A glutamate on one strand of the target sat against the nanobody's CDR2 loop, accepting hydrogen bonds from side chain and backbone alike. The target was an (S)-ureidoglycine aminohydrolase cupin domain-containing protein from Actinomycetes.

Target sequence: MSTESAVPRVLSPDVRSHPLESDELDPSDVVAGAPATASAGLAELGGIEVGIWEITEGTVRDTEADEIFVVLSGSGTVTFEDGAVLELGPGIAVRLRAGERTVWEIRDRLRKIYVV

Starting nanobody (VHH): QVQLQESGGGLVQPGSSLRLSCAASGFTFSRAFMHWVRQAPGKGPEWVSIISGGGLVINYATSVKGRFSISRDNPSKTLYLQMNSLRPEDSAVYYCARSYSLYYSENADEIPFDYRGQGTQVTVSS

Every structure and outcome here came from computational prediction, not from an assay. Numbering runs sequentially along each chain and follows no antibody scheme.

That glutamate was E49, and its binder partners were S52, G54 and L56. Elsewhere, binder R31 formed salt bridges with target D62 and E64, and binder Y100 lay against target T63, E64, A65 and A98. Each trial modified the best design so far, called the parent.

## Trial 1: position 28

Replacing T with S at position 28, in CDR1, was predicted to be tolerated. The hydroxyl survived, and its hydrogen bond moved from target D29 to D23, apparently an even exchange. The parent was kept.

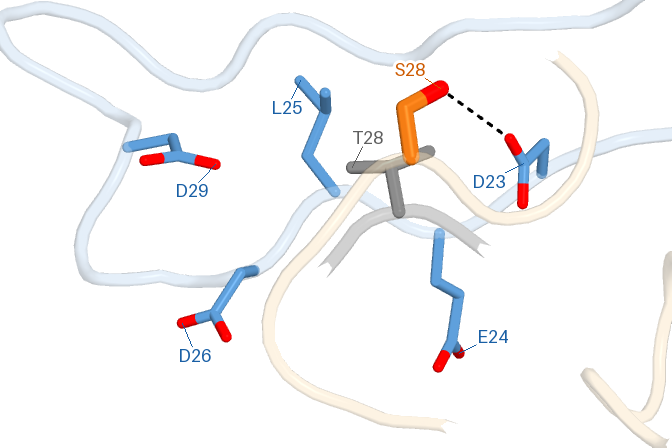
T to S at position 28, with the old side chain gray, the new one orange, and target D23, E24, L25, D26 and D29 blue. The close-ups each come from a single predicted structure, whose polar contacts are dashed; the text goes by what most predictions agree on, which may be fewer bonds.

## Trial 2: position 52

S to N at position 52, in CDR2, was predicted to be severely damaging and was discarded. Serine had donated a hydrogen bond to target E49. The variant could not be placed reliably, so crowding by the longer amide is only a possible explanation.

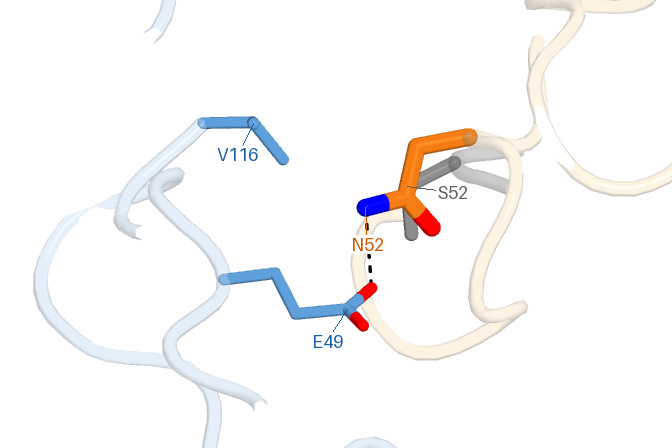
S to N at position 52, with target E49 and V116.

## Trial 3: positions 28 and 110

Together, T to S at position 28 and E to D at position 110, in CDR3, were computed to be neutral. Position 28 lost its hydrogen bond to target D29, suggesting that this bond was dispensable, and neither acid at 110 touched the target consistently. The parent stayed.

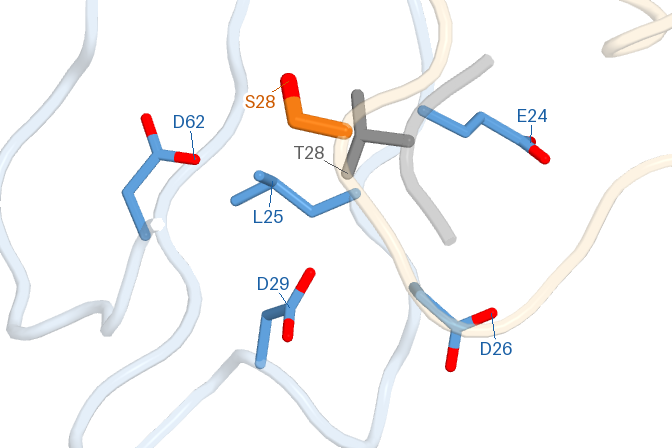
T to S at position 28, with target E24, D26, D29 and D62.

## Trial 4: positions 31 and 100

With R to S at position 31, in CDR1, and Y to F at position 100, in CDR3, the nanobody was far less likely to bind, by the model. No dependable complex emerged. Serine could not reproduce arginine's salt bridges to target D62 and E64, and phenylalanine lacked tyrosine's hydroxyl, but the two effects could not be separated. Neither replacement was kept.

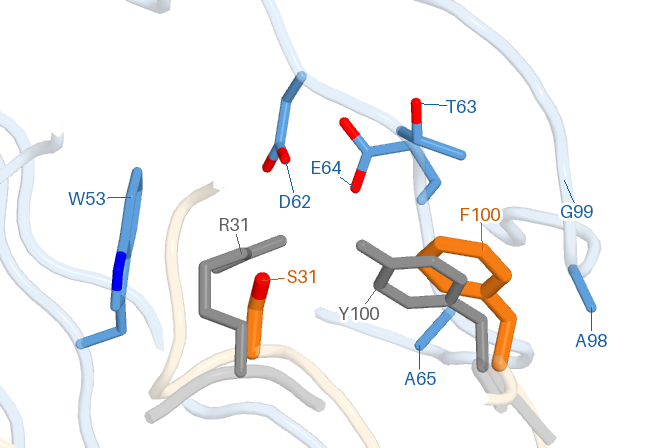
R to S at position 31 and Y to F at position 100, with target D62, E64, A65 and A98.

## Trial 5: position 28

T to A at position 28 made little difference to predicted binding. In place of the hydrogen bond to target D29, alanine rested against target D23 and bonded through its backbone to that of E24. Binder Y100 lost its contacts with target A65 and D66, while binder S30 gained a hydrogen bond to target S39. The hydroxyl at 28 seemed unnecessary, and the parent was retained.

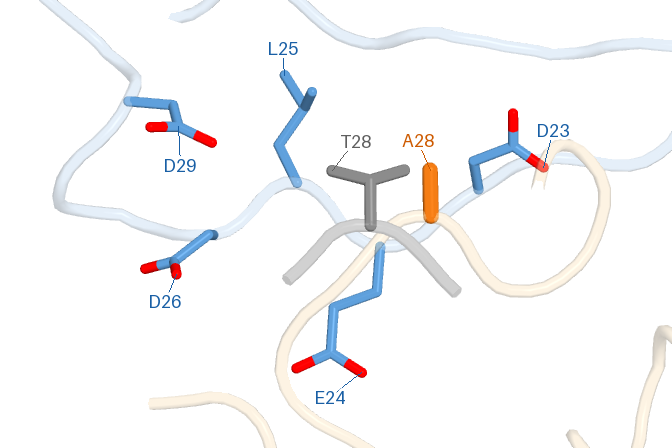
T to A at position 28, with target D23, E24 and D29.

## Trial 6: position 53

G to F at position 53, in CDR2, was predicted to improve binding. Glycine had only grazed target E49, whereas the ring settled against target A65, Y114 and V116, probably covering a nonpolar patch amid the acidic residues. Binder G55 also gained a backbone hydrogen bond to target E49, while binder T28 lost its bond to target D29. This variant became the parent.

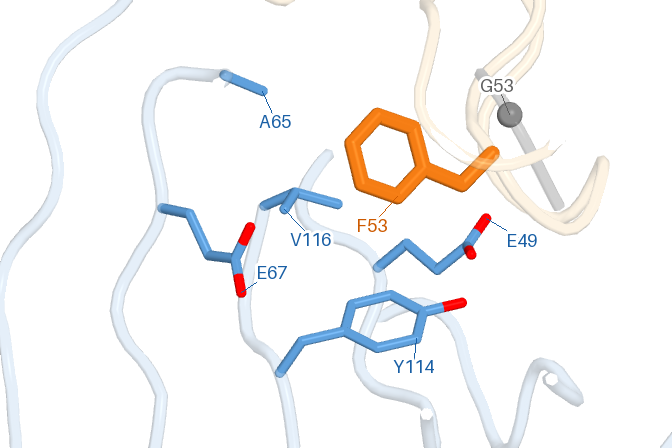
G to F at position 53, with target E49, A65, Y114 and V116.

## Trial 7: positions 53 and 56

Combining F to N at position 53 with L to Y at position 56, both in CDR2, was computed to be strongly unfavorable. Asparagine scarcely reached target Y114 and V116. Tyrosine kept leucine's contacts with target G41, L42, A43 and E49 and added a hydrogen bond to the G41 backbone. Losing the ring at 53 was therefore the likelier cause, though it was not tested alone. Both replacements were dropped.

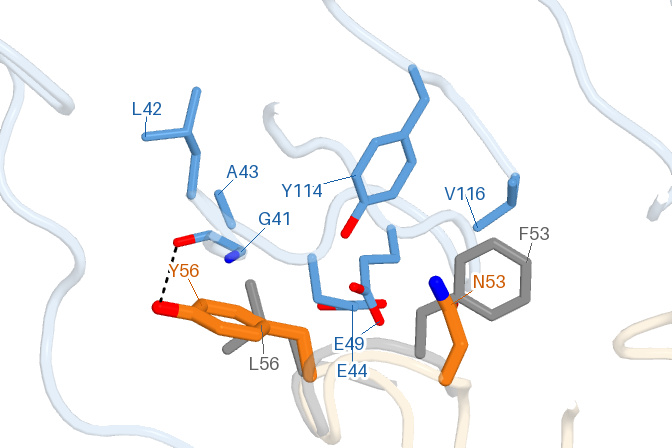
F to N at position 53 and L to Y at position 56, with target G41, E49, Y114 and V116.

## Trial 8: position 31

R to L at position 31 was predicted to impair binding greatly. In this parent, arginine leaned on target W53 and formed a salt bridge with target E67, despite the like charge of K112 nearby. The variant had no trustworthy placement, but removing a positive charge from such acidic surroundings was a plausible cause. Arginine stayed.

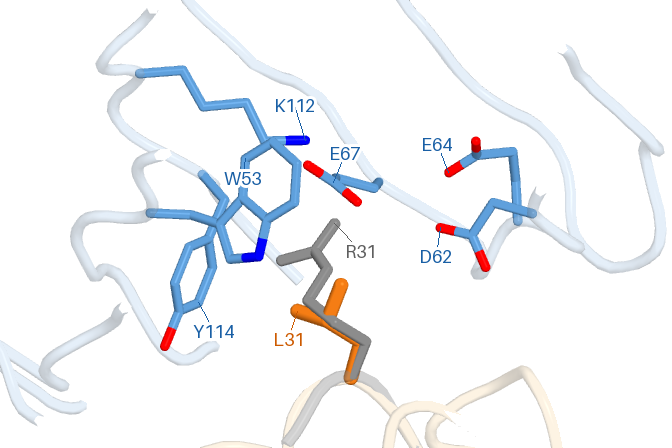
R to L at position 31, with target W53, D62, E64, E67 and K112.

## Trial 9: position 100

Y to V at position 100 was predicted to be damaging and was not kept. Tyrosine had spanned target T63, E64, A65 and A98, with its backbone hydrogen-bonded to that of D66. Valine retained only the A98 contact, perhaps because a short, beta-branched side chain could not seat the loop in the same way.

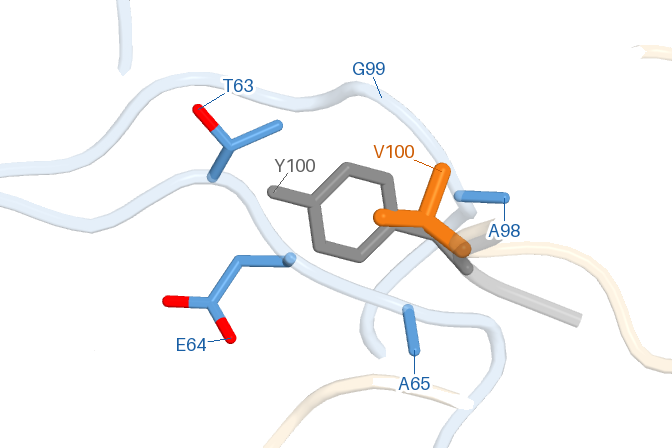
Y to V at position 100, with target T63, E64, A65 and A98.

## Trial 10: positions 52 and 56

By the model, S to H at position 52 with L to F at position 56 made binding much less likely. Both original residues had hydrogen-bonded to target E49, leucine through its backbone, and the variant found no reliable docking position. Bulk at 52 may have been responsible, as trial 2 suggested, but the phenylalanine could also have contributed. The parent stood.

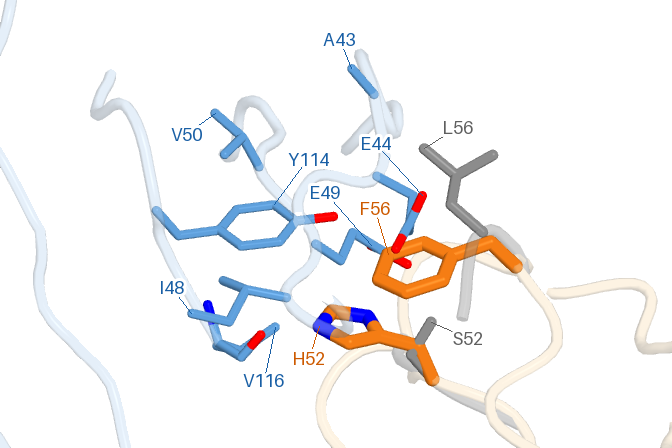
S to H at position 52 and L to F at position 56, laid onto the parent's pose, with target A43, E44, E49 and V116.

## Trial 11: positions 28 and 100

T to S at position 28 together with Y to L at position 100 was predicted to be advantageous. Threonine had only brushed the target in this parent, and serine made no lasting contact. Leucine gave up target T63 and E64 but, unlike valine, preserved the A65 contact and the D66 backbone bond as well as touching A98.

Serine's earlier neutrality pointed toward leucine as the cause, although it was not isolated and the contacts did not explain the gain. Both replacements entered the parent.

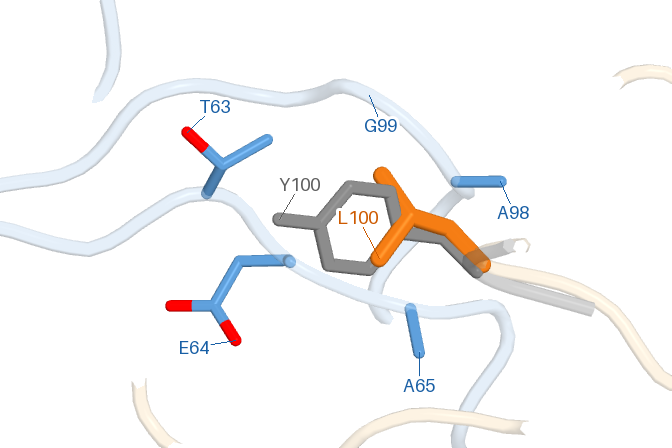
Y to L at position 100, with target T63, E64, A65 and A98.

## Trial 12: position 26

G to E at position 26, in CDR1, was predicted to be tolerated. The backbone hydrogen bond to target D26 persisted, and the new side chain lay against that aspartate, where like charges may have offset the added contact. The parent kept its glycine.

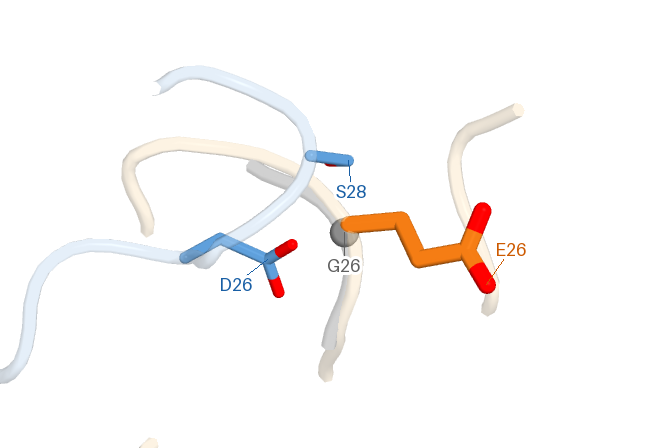
G to E at position 26, with target D26 and S28.

## Trial 13: position 53

F to Y at position 53 was computed to be unfavorable. The ring still met target Y114 and V116 and gained a hydrogen bond to E67, but lost contact with A65. That bond may not have repaid the cost of stripping water from the polar groups. Phenylalanine was retained.

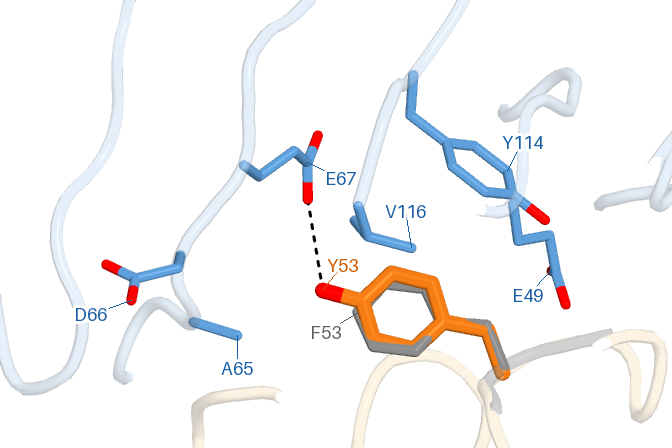
F to Y at position 53, with target A65, E67, Y114 and V116.

## Trial 14: position 31

R to H at position 31 was predicted to impair binding. Histidine touched target W53 and Y114 and hydrogen-bonded to E67, but the parent's salt bridges to target D62, E64 and E67 were gone. A shorter, mostly uncharged side chain seemed a poor match for this acidic cluster, and it was not adopted.

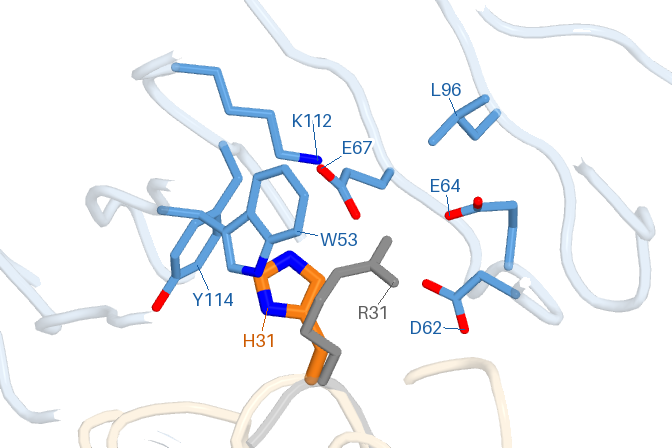
R to H at position 31, with target W53, D62, E64, E67 and Y114.

## Trial 15: position 54

G to Y at position 54, in CDR2, left predicted binding about the same. Tyrosine kept the backbone bond to target E49, lay along target S39, A40 and G41, and hydrogen-bonded to E21 and S39. Meanwhile, binder R31 lost its salt bridges to target D62 and E64, and binder G26 its bond to target D26, possibly cancelling the gains. The parent was unchanged.

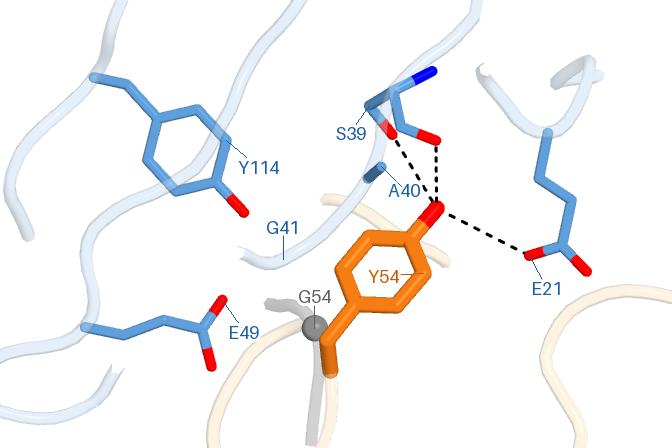
G to Y at position 54, with target E21, S39, A40, G41 and E49.

## Trial 16: position 102

L to S at position 102, in CDR3, was computed to be favorable and was carried forward. Leucine had merely skimmed target G47 and V116, and serine had no stable partner. Binder G55 regained its backbone bond to target E49, lost in trial 11. The benefit may have been indirect, since the contacts at 102 did not account for it.

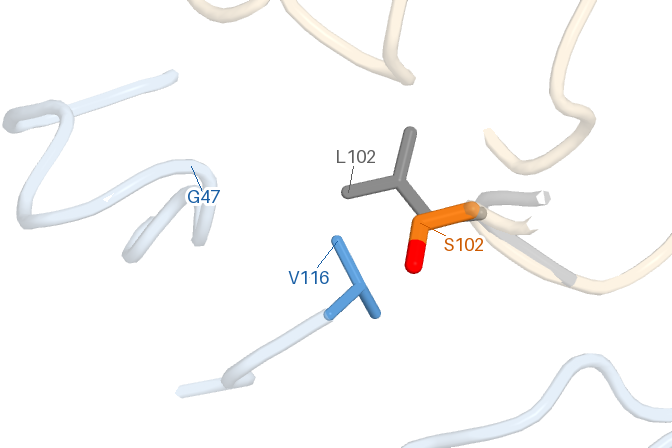
L to S at position 102, with target G47 and V116.

## What the predictions favored

The best design came from trial 16: QVQLQESGGGLVQPGSSLRLSCAASGFSFSRAFMHWVRQAPGKGPEWVSIISFGGLVINYATSVKGRFSISRDNPSKTLYLQMNSLRPEDSAVYYCARSLSSYYSENADEIPFDYRGQGTQVTVSS

It carried T to S at position 28, G to F at position 53, Y to L at position 100 and L to S at position 102. By the model, it was far more likely to bind than the starting nanobody, and its interface was predicted with confidence.

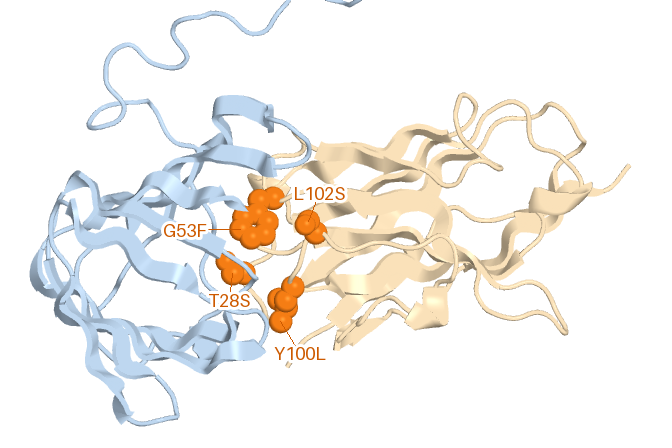
The final complex, with the target pale blue, the binder pale orange and side chains that differ from the start as orange spheres.

The predictions favored a CDR2 loop fitted closely around target E49, with a small serine at 52, backbone hydrogen bonds from positions 54 to 56, and binder L56 and V57 against the neighboring strands. They favored phenylalanine at 53 for the patch of target A65, Y114 and V116, and arginine at 31 for the acidic cluster beside target W53. At 100, the best design had a leucine that reached target A65 and A98 while preserving the backbone bond to D66, and at 102 serine was preferred to leucine.

Binder positions 26, 28, 54 and 110 accepted the replacements tried. The predictions argued against removing the charge at 31, enlarging 52, adding polarity at 53 or shortening 100 to valine.